The target is the protein-export protein SecB from Fokinia.

Target sequence: MENSDKATSSLEGQQVPVLEVQFQFLKDLSFESNGHYISSESPIQQDIRVSFDVNVVVFDVRNTYDVVLNCKVESMFKEQLVFVVELQYCARITIAEHVSEQDREIMLFVTTPTLLFPYVRNIVSDVACLGSYPVLLLAPFDFAALYARKKSE

Starting minibinder sequence: QRFRSREEMLRALREFLERYKAEGKDEEAAERVRAQLEANAGKPPDYPPAFLMPKEMAEAFLRFLQ

Structure prediction before any mutation:
């Protein structure tokens, strides 16, 4: 079955999708758990640090890309590492040939990572639960803000 | 998806925490999550907010969203 985030079926006068997700997959996942060897005086770790990054792989087939959403979550207690989750979640997408270079960058670095985020959120939460830690909830992230910051030199 | 934006989630969480505390449930956990919420208010827009909460509280939050 094709993995597709296509817009609704075409009608006369309607545009075909300019951004199409061919499929998604978990490219890499690592989990390190040390918290059960640290005093558990507090059931909730107080210092959670999250970082996101977006990388793009361009293919020889025109207008085809892999967008890789990188996520790292570190939980610290009294400056000791309780656990770390690192993952790379990927979408293979196509972008219509007529899309401008600027709009293409937005689709790669903002739109697509935004579509992938809910999957990353669920994976991170599930992995923390598998480690017998409290529920880890990631709030929606502003990938446009990340893109804007990286564009400023 | 239950949340469309960061602001929607943060607003819902703030309201939930007030109710959860008023019900006399795990007040210490509610205050810790509130501290996490307030710490995020001073962060730049490209800082990812994350919350760590007890399973019972998380389940209650999910029910609150319905």
């Amino acid at each position: 079955m094709e993995n597709s985030d296509k817009a609704t079926s075409s009608l006369e006068g309607q545009q075909v999708p300019v951004l199409e997700v061919q499929f998604q997959f978990l490219k890499d996942l690592s989990f390190e758990s040390n918290g059960h060897y640290i005093s558990s005086e507090s059931p909730i770790q107080q210092d959670i640090r999250v970082s996101f990054d977006v990388n793009v792989v361009v293919f020889d087939v025109r207008n085809t890309y892999d967008v890789v959403l990188n996520c790292k979550v570190e939980s610290m207690f009294k400056e000791q590492l309780v656990f770390v989750v690192e993952l790379q979640y990927c979408a293979r997408i196509t972008i219509a040939e007529h899309v401008s270079e600027q709009d293409r960058e937005i689709m790669l670095f903002v739109t697509t990572p935004t579509l992938l985020f809910p999957y990353v959120r669920n994976i991170v939460s599930d992995v923390a639960c598998l480690g017998s830690y409290p529920v880890l909830l990631l709030a929606p992230f502003d990938f446009a803000a990340l893109y804007a910051r990286k564009k400023s030199e | 998806q239950r949340f469309r934006s960061r602001e929607e989630m943060l607003r819902a969480l703030r309201e939930f925490l007030e109710r959860y505390k008023a019900e006399g449930k795990d007040e210490e956990a509610a205050e810790r999550v509130r501290a996490q919420l307030e710490a995020n208010a001073g962060k730049p827009p490209d800082y990812p907010p994350a919350f760590l909460m007890p399973k019972e509280m998380a389940e209650a939050f999910l029910r609150f969203l319905q």

All structures and binding effects described here are computed predictions, not measurements.

The L52P variant is predicted to bind less strongly than the starting design. Leu52, in the binder's strand, packs against target Ile44, Pro134 and Leu136, and with proline the complex has no reliable predicted arrangement. Proline shortens the hydrophobic side chain and may also distort a strand whose neighboring residues hydrogen-bond to the target backbone.

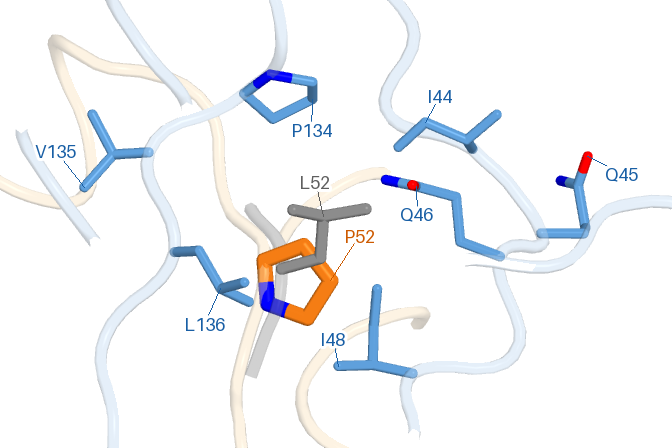
L52P near target Ile44, Pro134 and Leu136, with the old side chain in gray, the new one in orange and target residues in blue. Dashes in these pictures mark polar contacts in a single prediction; the text counts only contacts that most of the models share.

If the binder takes on A50L, its engagement with the target is expected to be severely impaired. Binder Ala50, on the same strand, only grazes target Ile48, Val50, Leu136, Leu137 and Leu138, and the leucine variant cannot be placed with confidence. Although these surroundings are hydrophobic, they may leave too little room for a larger side chain.

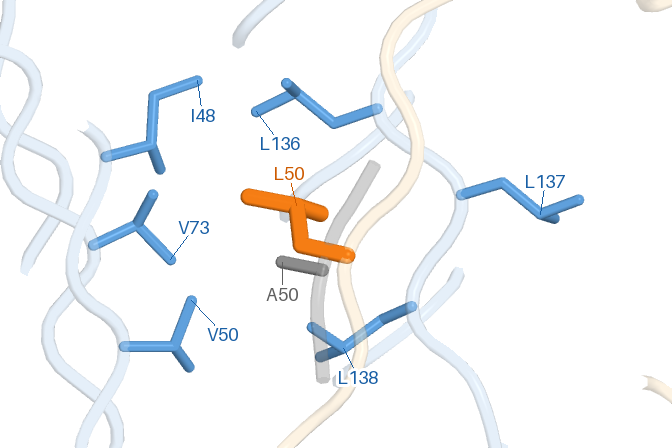
A50L among target Ile48, Val50, Leu136 and Leu138.

With R32K included, the binder is expected to track the parent sequence closely. Arg32, in the binder's second helix, hydrogen-bonds to target Ser42 and rests against Ile44. Lysine keeps both interactions and also reaches Gln45, so the two long, positive side chains appear interchangeable. The parent sequence is unchanged.

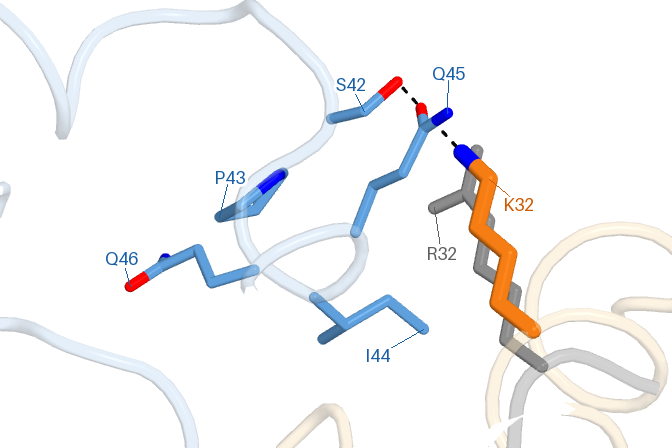
R32K beside target Ser42, Ile44 and Gln45.

With R32Q, the binder ranks above the parent sequence in predicted binding. Glutamine gives up the hydrogen bond to target Ser42 but packs against Ile44 and Gln45, while binder Gln36 gains a hydrogen bond to the Ile44 backbone. A shorter, neutral side chain may let the helix settle more closely against this target loop. R32Q is carried forward into the parent sequence.

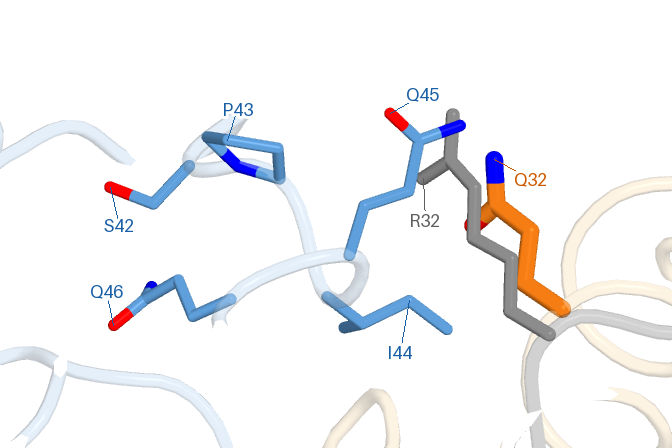
R32Q along the target loop from Ser42 to Gln46.

Against the new parent sequence, the D46N variant loses on predicted affinity. Asp46, in the binder loop before the strand, lies against target Ala145 and Arg149 and forms a salt bridge with the arginine. Asparagine still hydrogen-bonds to Arg149, and its packing shifts to Phe141. Since the two side chains are similar in size, the missing negative charge is the likely cause, and Asp46 stays.

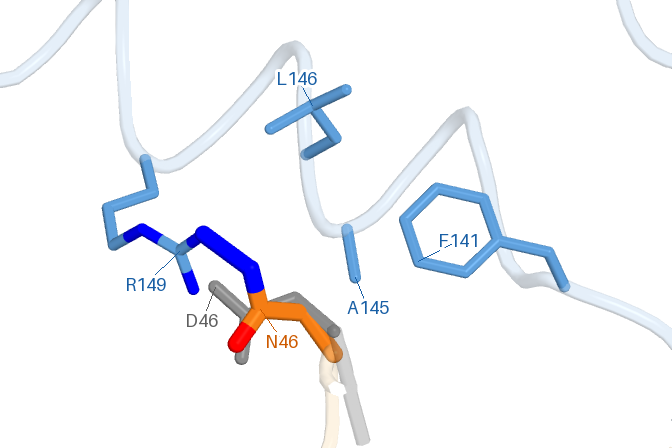
D46N near target Phe141, Ala145 and Arg149.

The L52P variant, now made on the Gln32 background, is predicted to bind far less strongly than the parent sequence. Here binder Leu52 contacts target Gln46 and Ile48 as well as Ile44, Pro134 and Leu136. Proline again leaves the binding arrangement uncertain, consistent with a need for leucine's bulk, a regular strand backbone or both.

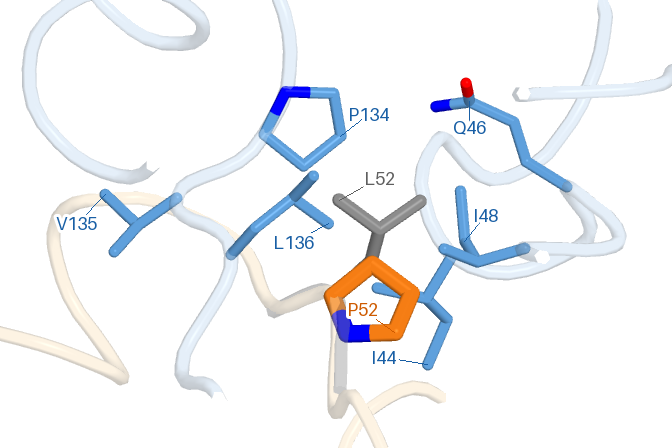
L52P near target Ile44, Gln46, Ile48, Pro134 and Leu136.

If the binder takes on A29F and Q36F together, its engagement is expected to be much weaker. Both positions are in its second helix, where Ala29 brushes target Ile44 and Gln36 hydrogen-bonds to that residue's backbone. No dependable complex emerges for the variant. Phenylalanine cannot make the Gln36 hydrogen bond, and the rings may crowd the target loop, but the effects of the two substitutions cannot be separated.

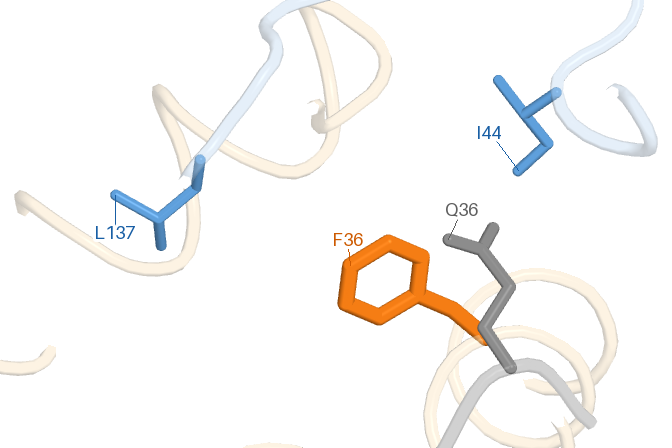
Q36F near target Ile44 and Leu137, with the variant laid onto the parent's pose.

With L52K included, the binder is predicted to underperform the parent sequence by a wide margin. Leucine's contacts with target Ile44, Gln46, Ile48, Pro134 and Leu136 give way to an uncertain placement. Lysine is compatible with a strand but would bring charge into a largely nonpolar site. Together with proline, it suggests that binder position 52 needs a sizable hydrophobic side chain.

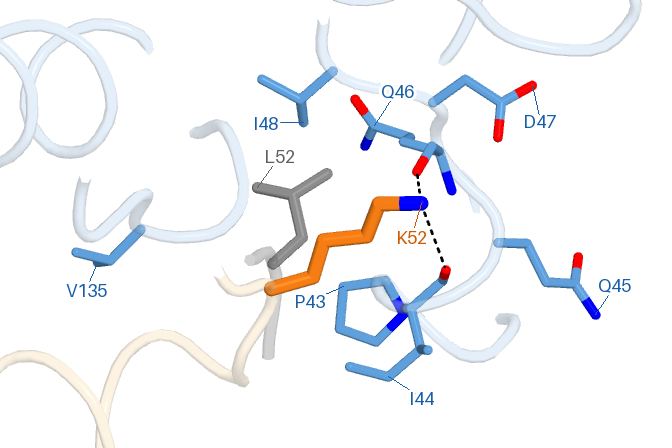
L52K beside target residues Pro43 to Ile48 and Val135.

With K55F, the binder is expected to rank far below the parent sequence. Lys55, in the binder's third helix, makes only slight contact with target Val135, yet the phenylalanine variant has no well-defined position on the target. So light a contact does not explain the loss, though a bulky ring may fit poorly where the strand turns into the helix.

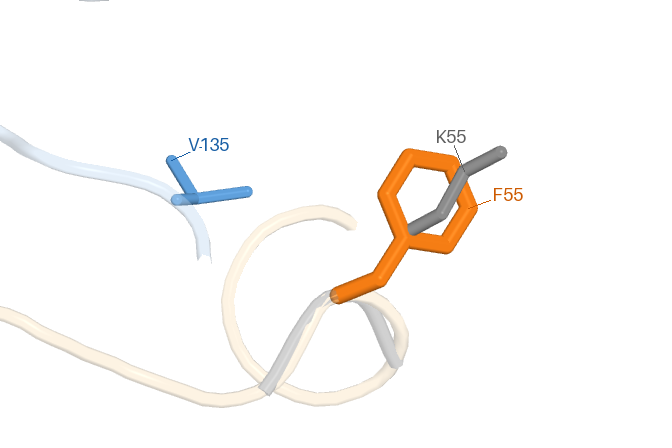
K55F next to target Val135.

Against the parent sequence, the variant combining D46N and P48V loses on predicted affinity. In the binder loop, Val48 sits against target Val50, Phe52 and Phe141, just as proline does. Asn46, however, lacks the salt bridge and makes only glancing contact with target Phe141 and Arg149. D46N is unfavorable alone and could account for the result, which says little about valine.

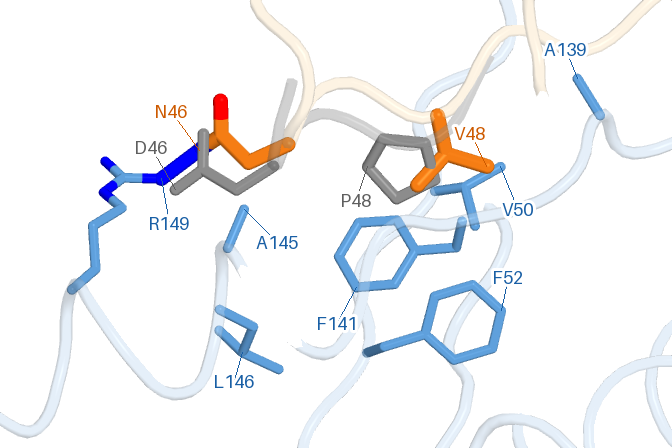
P48V and D46N near target Val50, Phe52, Phe141 and Arg149.

The variant carrying F3L and K55P is predicted to bind less strongly than the parent sequence. Phe3, near the binder's N-terminus, lightly touches target Pro140, whereas leucine makes no lasting contact. Binder Pro55 packs against target Val135 more fully than lysine does. That added packing is not enough to improve the pair, and either substitution could be responsible for the decline.

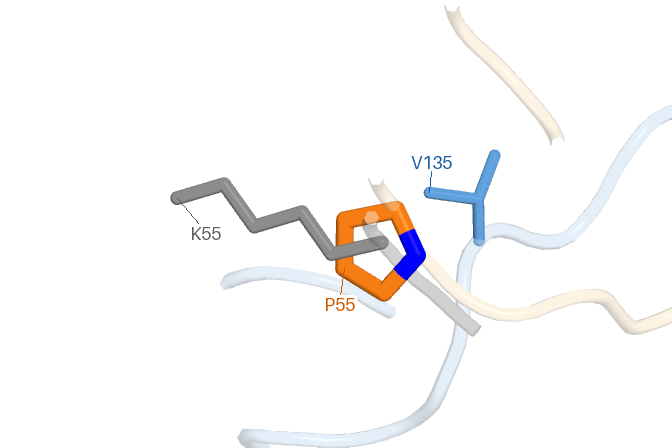
K55P next to target Val135.

If the binder takes on F3K, its modelled engagement with the target is impaired. Like leucine, lysine at binder position 3 loses touch with target Pro140. Aromatic rings pair well with proline, so even this light contact may be useful, although Phe3 could also be supporting the binder's own fold.

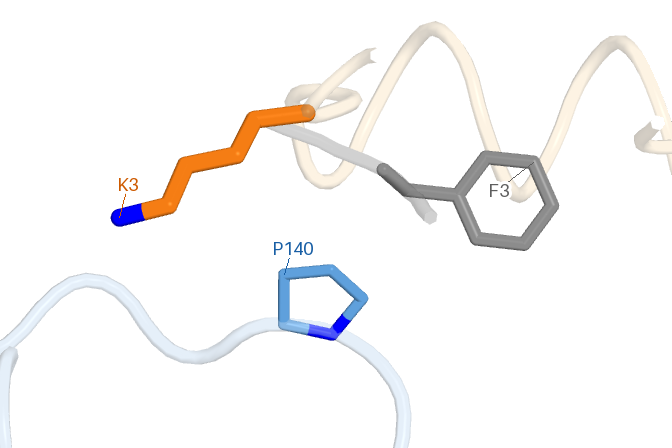
F3K near target Pro140.

With both P45V and F51V included, the binder is expected to underperform the parent sequence. Binder Pro45 skims target Phe141, Asp142 and Ala145, and valine keeps only the light contacts with Asp142 and Ala145. In the binder's strand, Val51 preserves the backbone hydrogen bond that Phe51 makes with target Leu137. These small differences do not explain the outcome; a looser loop or poorer packing within the binder is possible.

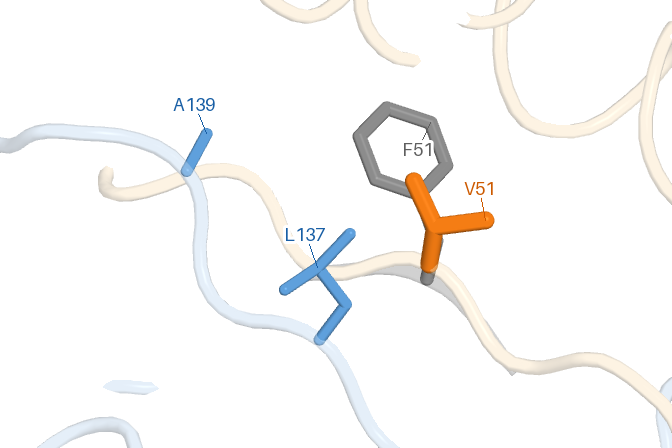
F51V near target Leu137 and Ala139.

With M9A and A29L, the binder ranks far below the parent sequence in predicted binding. Met9, in its first helix, spans target Leu137, Ala139 and Pro140, while alanine reaches only Pro140. Binder Leu29 packs against target Ile44, which Ala29 merely brushes. Uncovering the hydrophobic patch under methionine is a plausible cause, but both variants that enlarge position 29 fare badly, so Leu29 may contribute.

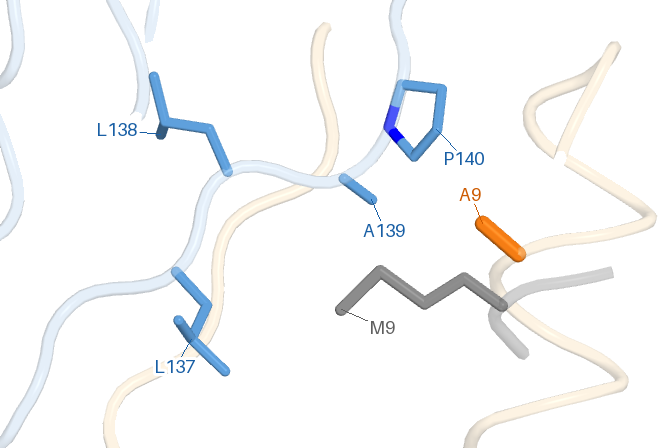
M9A beside target residues Leu137 to Pro140.

Against the parent sequence, the variant combining P48V and L62Q wins on predicted affinity. Binder Val48 keeps proline's contacts with target Val50, Phe52 and Phe141, and position 62, in the binder's third helix, has no persistent target contact as either leucine or glutamine. The contacts therefore do not explain the gain. Valine may suit the extended backbone entering the strand, or glutamine may suit the helix, but neither is tested alone. Both are carried forward.

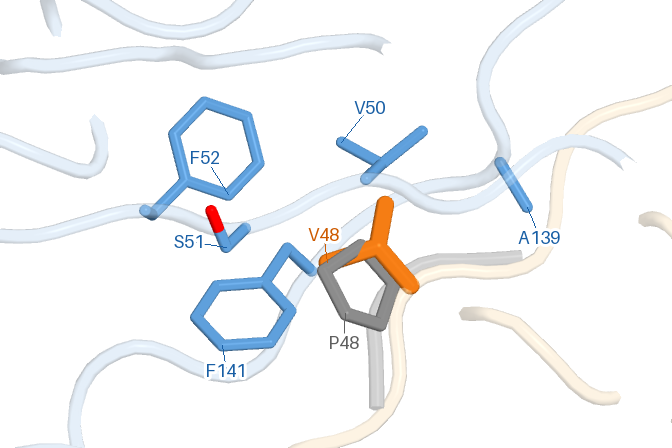
P48V against target Val50, Phe52 and Phe141.

The P49G variant is predicted to bind much more strongly than this updated parent sequence. Pro49, just before the binder's strand, packs against target Ala139 and makes a backbone hydrogen bond with it. Glycine keeps the bond and loses the packing, and binder Arg6 now lies against Ala139. Binder Asp46 also loses contact with target Phe141, as does binder Leu52 with target Ile48. Removing the proline ring may relieve backbone strain and make room for the first helix to approach. P49G joins the parent sequence.

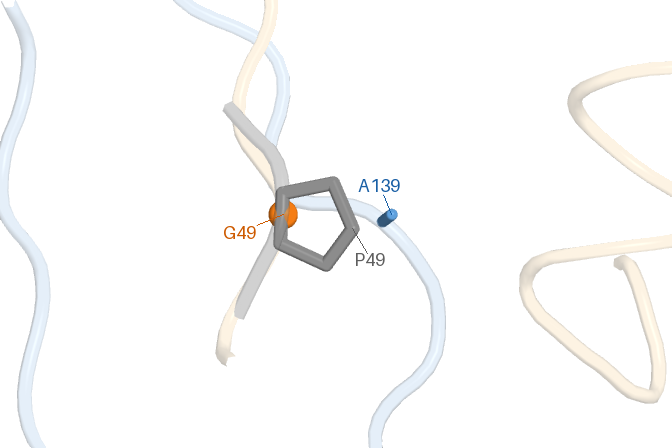
P49G beside target Ala139.

If the binder takes on R2H and P54A together, its engagement is expected to be greatly impaired. Binder Arg2, at the N-terminus, just reaches target Pro118, while binder Pro54, in the loop after the strand, packs against target Ile44. The variant yields no trustworthy binding arrangement. Alanine may weaken that packing and loosen the turn into the third helix, but a contribution from His2 cannot be excluded. Neither substitution is kept.

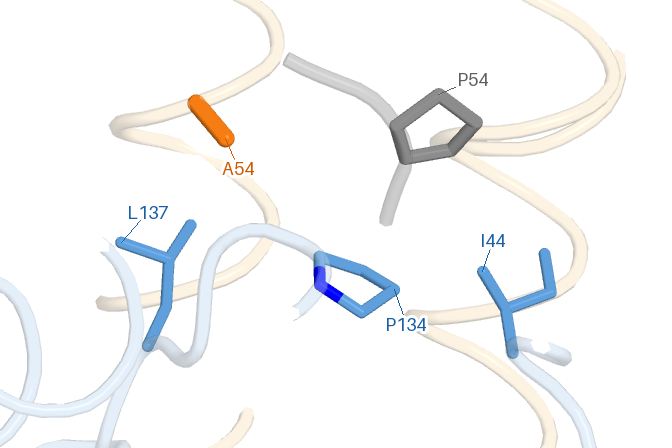
P54A near target Ile44, Pro134 and Leu137, with the variant laid onto the parent's pose.

The best design overall carries R32Q, P48V, P49G and L62Q. It is predicted to bind far better than the starting design, and its interface is modelled with confidence.

Final sequence: QRFRSREEMLRALREFLERYKAEGKDEEAAEQVRAQLEANAGKPPDYVGAFLMPKEMAEAFQRFLQ

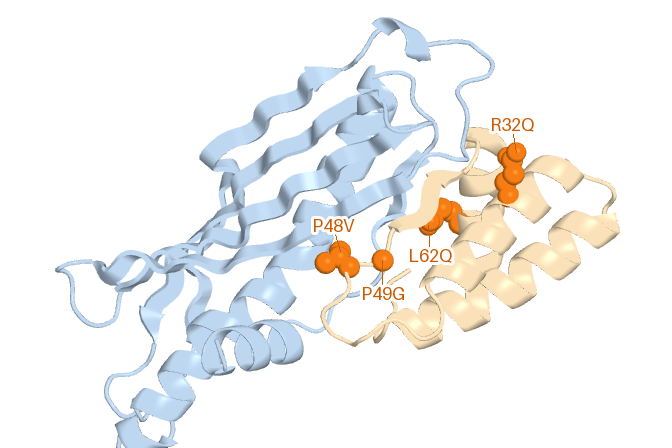
The final complex, with the target in pale blue, the binder in pale orange and the side chains that differ from the start as orange spheres.

The predictions favor a binder that pairs its backbone with the target's exposed strand, with binder Gly49, Phe51 and Met53 hydrogen-bonding to target Ala139, Leu137 and Val135, respectively. Along this stretch they favor glycine at 49, a small side chain at 50, and leucine at 52 to fill the site formed by target Ile44, Pro134 and Leu136. Binder position 48 takes a compact nonpolar residue against target Val50, Phe52 and Phe141, and position 46 needs a negative charge opposite target Arg149.

Around the strand, the predictions favor neutral Gln32 beside target Ile44 and Gln45, and aromatic Phe3 at target Pro140. Binder Met9, which covers target Leu137, Ala139 and Pro140, is also worth keeping, as are Ala29, Gln36, Pro45, Phe51 and Pro54, though the evidence for these comes only from paired substitutions. The binder changes to avoid are added bulk at 50, proline or lysine at 52, phenylalanine at 55 and loss of the charge at 46.